Interviewer: The target is a lipocalin family protein from a Phycisphaerales bacterium: MSVRSRIQNRCSEFGALKKQIRMASRVSLVACIAAVSGCGAFYPPLSTVEKVDIDRYTGRWFEIARYPNSFETGCVGVTADYALRDDGRVSVTNTCVEGDLDGEVRTIEGVARVTDSATNAKLAVSFFFPFEGDYWILELGDDYEYAVVGEPSRTFLWILSRESTLDESILEGIKSRLPDLQYDPERLEMVPQNTDQ

The starting nanobody, numbered sequentially along its chain, is: QVQLVESGGGLVRPGGSLRLSCAASGSIFSRYLFGWYRQAPGKQRELVARIIDERNIYYADSVKGRFTISRDNAKNAVYLQMNSLKPEDTAVYYCNALGFWRNDDNYWGQGTQVTVSS

Co-folded model of the target and the binder:
Amino acid sequence: MSVRSRIQNRCSEFGALKKQIRMASRVSLVACIAAVSGCGAFYPPLSTVEKVDIDRYTGRWFEIARYPNSFETGCVGVTADYALRDDGRVSVTNTCVEGDLDGEVRTIEGVARVTDSATNAKLAVSFFFPFEGDYWILELGDDYEYAVVGEPSRTFLWILSRESTLDESILEGIKSRLPDLQYDPERLEMVPQNTDQ
Amino acid sequence: QVQLVESGGGLVRPGGSLRLSCAASGSIFSRYLFGWYRQAPGKQRELVARIIDERNIYYADSVKGRFTISRDNAKNAVYLQMNSLKPEDTAVYYCNALGFWRNDDNYWGQGTQVTVSS
Repeated sequence: MSVRSRIQNRCSEFGALKKQIRMASRVSLVACIAAVSGCGAFYPPLSTVEKVDIDRYTGRWFEIARYPNSFETGCVGVTADYALRDDGRVSVTNTCVEGDLDGEVRTIEGVARVTDSATNAKLAVSFFFPFEGDYWILELGDDYEYAVVGEPSRTFLWILSRESTLDESILEGIKSRLPDLQYDPERLEMVPQNTDQ
Repeated sequence: QVQLVESGGGLVRPGGSLRLSCAASGSIFSRYLFGWYRQAPGKQRELVARIIDERNIYYADSVKGRFTISRDNAKNAVYLQMNSLKPEDTAVYYCNALGFWRNDDNYWGQGTQVTVSS
């Protein structure tokens, strides 16, 4: 059974968990580390950008790099297309090319909602009812030319660009800052893209 | 391509238990979400439980706490443990495999009848 399973369930029992952590804080350093992952207790709060103009954030993004995840296994040429809906939510279309850039094109559609109206930097994305995933904009270029997206558990990470390539100096800068957010840049895998566009 | 075969349905008294099994065949079992749906006479098919992995499981409110979905990738099998059964749980239960990407096929089993009656 995974230690991280049902993180949401453990958060709903917040009071009981918090009480046990306080009682064991001096004696069980290792146990405290193991017991609190997933509610943000193993990780400090994750900071996002201070403000996002959602209209400006829409359009196409190319996935330059990612933490490996089971949803994108074998995917290259990955893009995400965002558009505002009449109801204020954001439509999401993710496209993947399977295997190599000549492979079969796969698409998935979802809907995102802003969960923090003060910043617009935190969203919840749904592809399959009823599952939602956190989508937190951690970095955003001044001209919206790149974005770094993650979530509080540091399980997922994406580096996005408006172009199919990203300036190497920008990419290295992003990587150098990831440890400050408790992300490991060595886990990133680069995503092949069609640069003839 | 995936084929789904359900088993474990039957007649049970209120408060009883049943375990449904869904044997999946074909490659790429790990690229699918699995779910159990049910359809009572005269009603629309409804989602009962869905599983991506051990950390991403959904239950309908009407079955939460009584039903447990699980999957065993080594055996290519999906299960629904149904405890504390009620007459309202009477339905045909269907196993569903949903491909992650839109272009992937969706698969349904033929269904297994569950009847909860005194």

Where do they meet?

Designer: The binder's CDR2 and neighboring residues cover an aromatic patch formed by target Phe71, Phe128, Phe129, Pro130 and Phe131. Its CDR3 reaches the target strand carrying Arg106, Thr107 and Ile108. All structures and outcomes here are computed predictions, untested by experiment.

Interviewer: Could the binder mutations Arg31→Lys, Arg50→Tyr and Tyr58→Arg strengthen binding?

Designer: No, predicted binding falls. In CDR1, Lys31 replaces a salt bridge to target Glu98 with a hydrogen bond to the Thr73 backbone. In CDR2, both new residues still touch the aromatic patch, but Tyr50 lacks arginine's hydrogen bond to the target Phe129 backbone. Either lost interaction could matter.

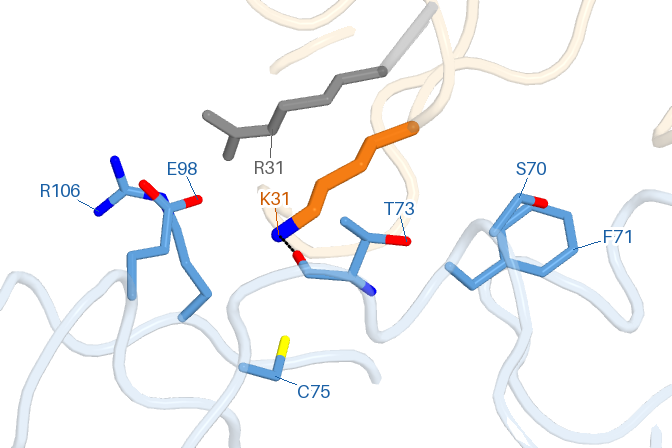
Arg31→Lys near target Thr73, Glu98 and Arg106, with the old side chain gray, the new one orange and target residues blue. Dashes in these pictures mark polar contacts in a single prediction; only those that persist from model to model count as bonds in the text.

Interviewer: How would you classify Leu33→Phe, Arg55→Glu and Arg102→Asp?

Designer: Predicted binding decreases. Phe33 in CDR1 adds target Phe71 to its Phe128 contact, and position 55 has no lasting contact either way. In CDR3, Asp102 loses arginine's hydrogen bonds to target Thr107 and salt bridge to Glu109. That charge reversal is a plausible cause, though it isn't isolated.

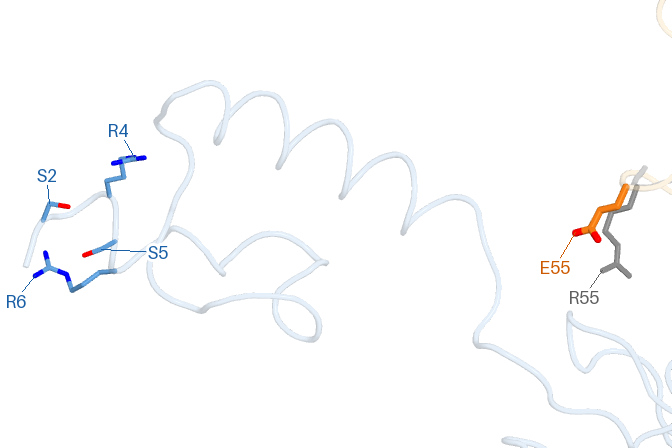
Arg55→Glu, with target Arg4, Ser5 and Arg6.

Interviewer: Is a variant with Arg50→Ser and Asp104→Phe worth synthesizing for tighter binding?

Designer: No, it is predicted to bind worse. Ser50 still touches target Phe131 but loses the hydrogen bond to the Phe129 backbone. Binder Phe104 gives up the salt bridge to target Arg106 and finds no stable partner.

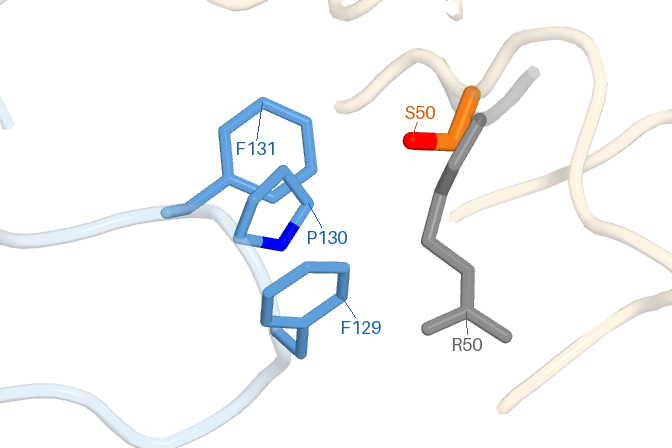
Arg50→Ser beside target Phe129, Pro130 and Phe131.

Interviewer: Could Glu54→Gln, Ile57→Tyr and Tyr58→Asp improve binding?

Designer: No, predicted binding stays about level, so the start remains the running best. In CDR2, position 54 stays out of steady contact and position 57 only grazes target Phe131. Asp58 keeps target Pro130 but loses Phe131. The contacts don't explain why that costs so little.

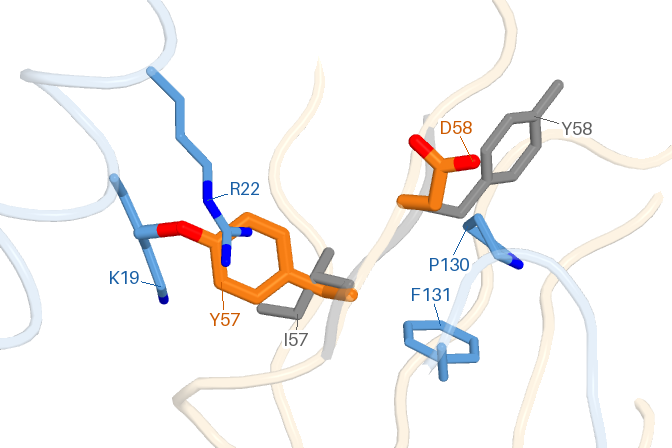
Ile57→Tyr and Tyr58→Asp near target Pro130 and Phe131, with the old binder overlaid on the new pose.

Interviewer: What is the effect of Leu33→Lys alone?

Designer: A large predicted decrease. Leu33 rests against target Phe128, whereas the lysine variant has no reliable modelled position on the target. Burying a charge beside that ring is probably costly.

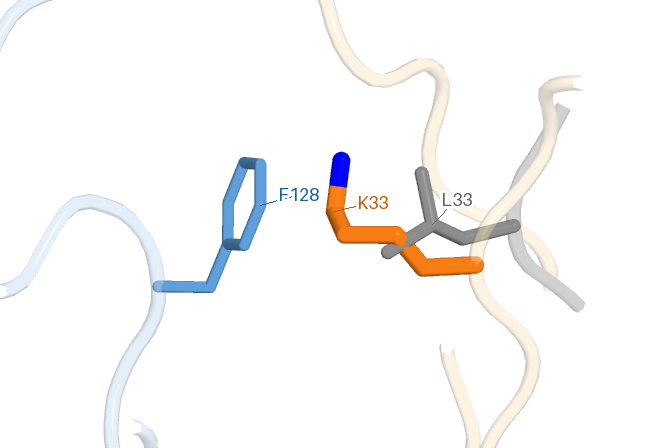
Leu33→Lys beside target Phe128.

Interviewer: Is Leu98→Lys worth making?

Designer: Probably not, as predicted binding is about unchanged and the start stays. This CDR3 position touches target Phe128 before and after. Perhaps lysine's carbon chain meets the ring here while its charge stays in water.

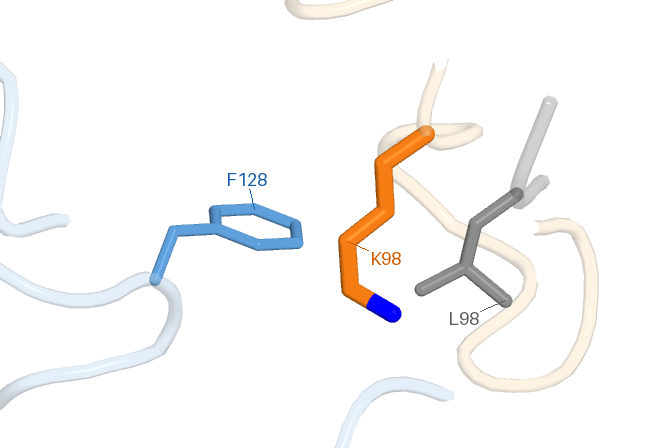
Leu98→Lys beside target Phe128.

Interviewer: Could Leu33→Arg boost binding?

Designer: No, predicted binding drops sharply. Arg33 still reaches target Phe128, but the binder shifts, Leu47 leaves target Phe129, and Arg50 loses both Phe129 and Phe131. Together with the lysine result, this suggests position 33 tolerates a long, positive side chain poorly.

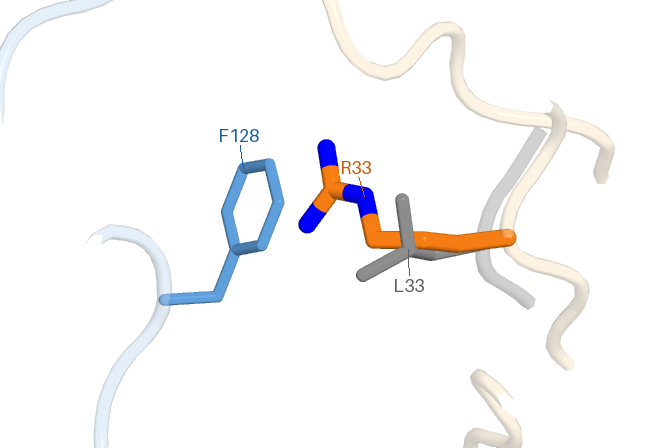
Leu33→Arg beside target Phe128.

Interviewer: How do you classify Asn56→Phe?

Designer: Predicted binding increases, making this the running best. Both side chains at this CDR2 position contact target Phe131, and the pose adjusts. A phenyl ring probably covers that nonpolar surface better than a small polar amide does.

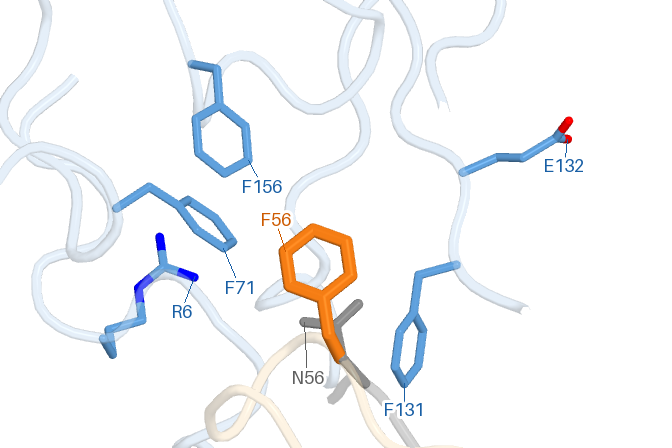
Asn56→Phe among target Phe71, Phe131 and Phe156.

Interviewer: Are Arg31→Leu, Leu33→Phe and Ile57→Val worth adding to that design?

Designer: No, the variant is expected to bind worse. Leu31 loses the salt bridge to target Glu98 without settling on another partner, and Val57 skims Phe131 as isoleucine did. Phe33 again reaches target Phe71 and Phe128. Its bulk may disturb the fit, but it never appears alone.

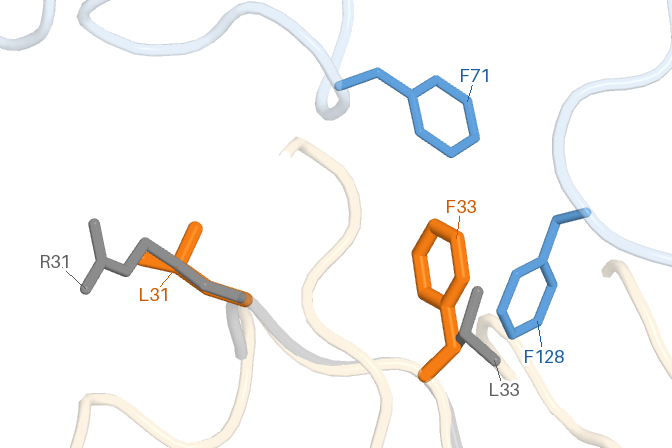
Arg31→Leu and Leu33→Phe with target Phe71 and Phe128, the old binder overlaid on the new pose.

Interviewer: Could Leu98→Gln, Trp101→Gln and Asn103→Gly tighten binding?

Designer: Yes, predicted binding improves, and all three CDR3 mutations join Phe56 in the running best. Gln98 keeps the contact with target Phe128. Trp101 lay across target Cys75, Cys96 and residues 106 to 108. Gln101 covers less, but hydrogen-bonds to Arg106 and the backbones of Phe71 and Thr73.

Where Asn103 only brushed the target, Gly103 forms a backbone hydrogen bond with Thr107. Binder Arg102 switches its salt bridge from target Glu109 to Glu104. This polar network may explain the gain, though no single mutation can take the credit.

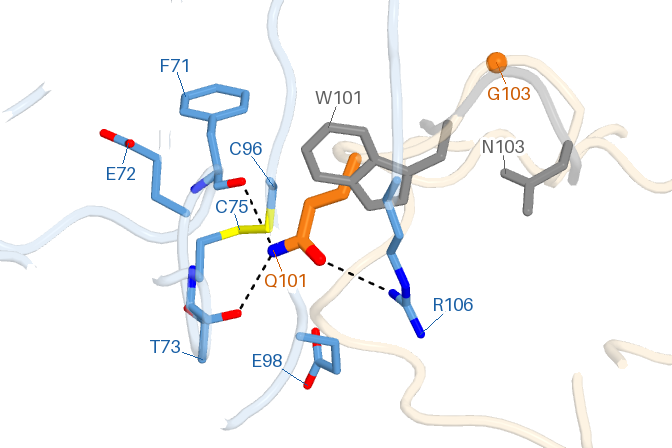
Trp101→Gln and Asn103→Gly near target Phe71, Thr73, Cys75 and Arg106.

Interviewer: How would you classify Arg102→Pro?

Designer: As a large predicted decrease. Pro102 touches target Thr107, but the Glu104 salt bridge and Arg106 contact disappear. Neighboring Gln101 also loses its hydrogen bonds to the target backbone. Proline's rigid ring probably reshapes the loop.

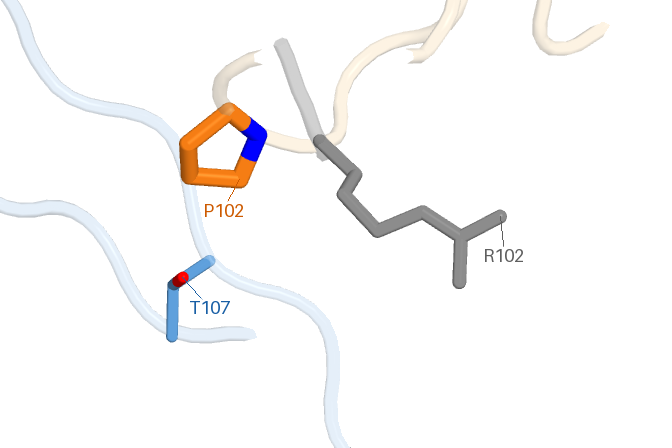
Arg102→Pro beside target Thr107, with the old binder overlaid on the new pose.

Interviewer: Is combining Arg55→Ile, Gln101→Trp and Arg102→Pro worthwhile?

Designer: No, predicted binding is weaker than for the running best. Ile55 gains target Phe156 where arginine hardly touched the target, Trp101 returns to Cys96 and the strand, and Pro102 meets Ile108. However, the Gln101 hydrogen bonds, Arg102 salt bridge and Gly103 backbone bond are gone. The added packing apparently doesn't compensate.

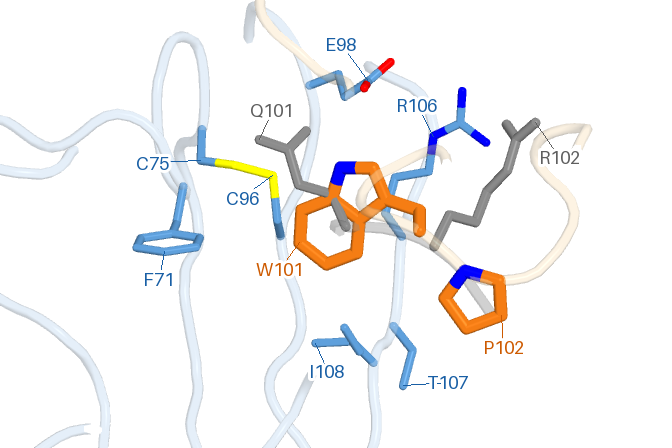
Gln101→Trp and Arg102→Pro near target Cys96, Arg106, Thr107 and Ile108.

Interviewer: Could Arg55→Ile, Gly99→Asp and Gln101→Trp strengthen binding?

Designer: No, predicted binding is far weaker. Ile55 only grazes the target. Trp101 packs broadly and keeps a hydrogen bond to the target Phe71 backbone, but those to Thr73 and Arg106 go, as does the Gly103 bond to Thr107. Asp99 puts a charge near target Phe128 without forming a salt bridge, and may strain a loop that had flexible glycine. The causes can't be separated.

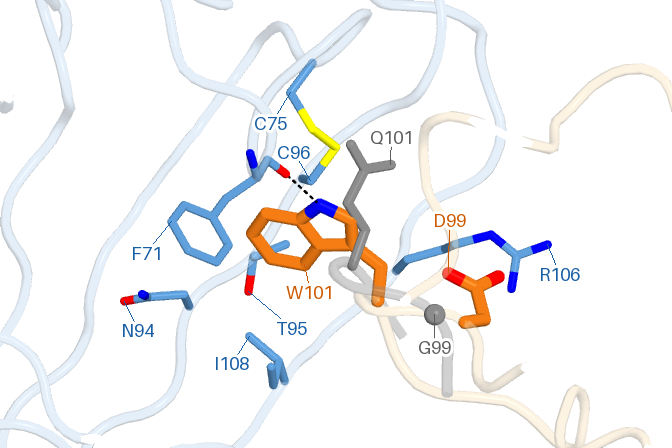
Gln101→Trp and Gly99→Asp near target Phe71, Cys75, Cys96 and Arg106.

Interviewer: How do you classify Arg31→Leu with Phe100→Leu?

Designer: Predicted binding increases, and both enter the running best. Leu31 packs against target Thr73, giving up the Glu98 salt bridge but removing a positive charge near Arg106. In CDR3, Leu100 keeps target Phe71 and Phe128, while binder Phe56 now reaches Phe71 and Phe156 too. The smaller residue may let the surfaces settle together. Leu31 also appeared in a variant predicted to be weaker, so it is no assured gain alone.

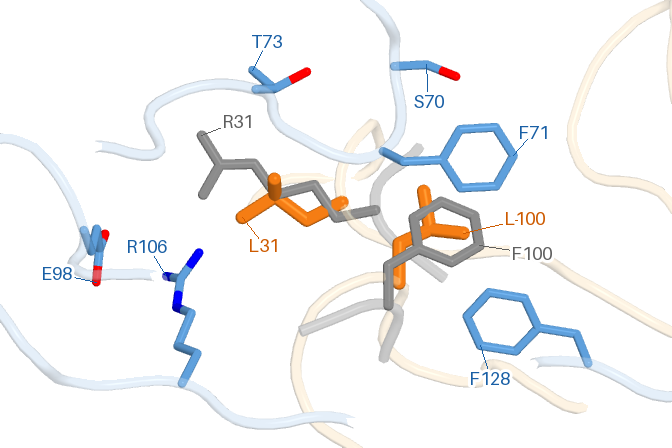
Phe100→Leu and Arg31→Leu near target Phe71, Thr73 and Phe128.

Interviewer: Is Asp53→Ala with Tyr58→Leu and Arg102→Gln worth synthesizing?

Designer: No, it is predicted to bind far worse, with no dependable pose. Previously, Asp53 brushed target Ser70, Tyr58 covered Pro130 and Phe131, and Arg102 paired with Glu104. Losing the ring or the charge could matter, but no new contacts can be trusted to tell us.

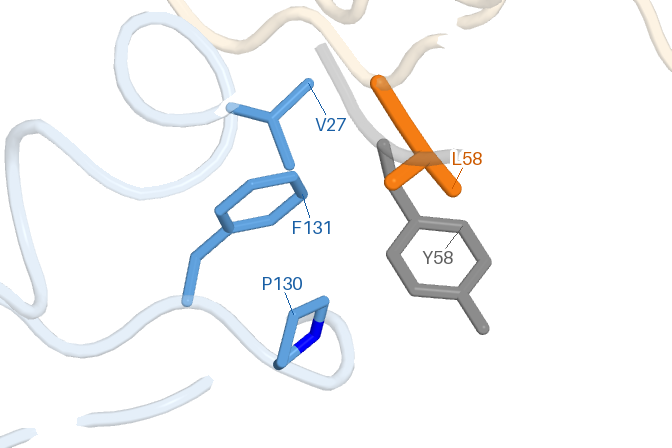
Tyr58→Leu near target Pro130 and Phe131.

Interviewer: Which design is best overall?

Designer: The one carrying Arg31→Leu, Asn56→Phe, Leu98→Gln, Phe100→Leu, Trp101→Gln and Asn103→Gly. It is predicted to bind far better than the start, with a confidently modelled interface: QVQLVESGGGLVRPGGSLRLSCAASGSIFSLYLFGWYRQAPGKQRELVARIIDERFIYYADSVKGRFTISRDNAKNAVYLQMNSLKPEDTAVYYCNAQGLQRGDDNYWGQGTQVTVSS

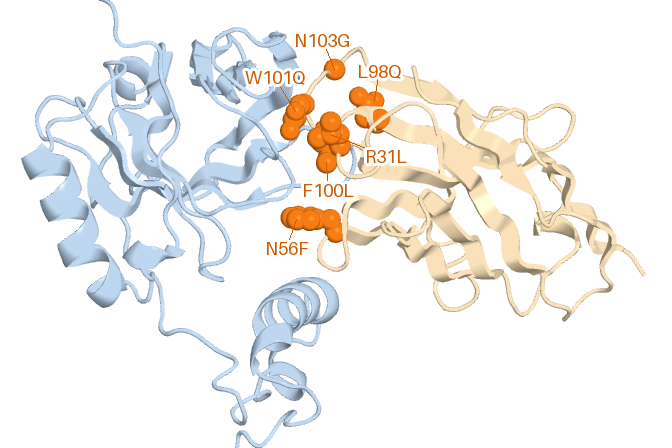
The final complex, with the target pale blue, the binder pale orange and side chains that differ from the start as orange spheres.

Interviewer: What does this target want from a binder?

Designer: The predictions favor nonpolar cover for its aromatic patch, from binder Leu33, Leu47, Ile52, Phe56, Tyr58 and Leu100, with Leu31 against target Thr73. Phe56 is the only gain shown in isolation, while position 98 accepts polar side chains.

Around the patch they favor directed polar contacts: binder Arg50 to the Phe129 backbone, Gln101 to Arg106 and the Phe71 and Thr73 backbones, Arg102 to Glu104, and Gly103 to Thr107. They most clearly disfavor a positive charge at binder position 33 and proline at 102. Replacing Arg50 or restoring Trp101 also looks unfavorable, though only in combination with other mutations.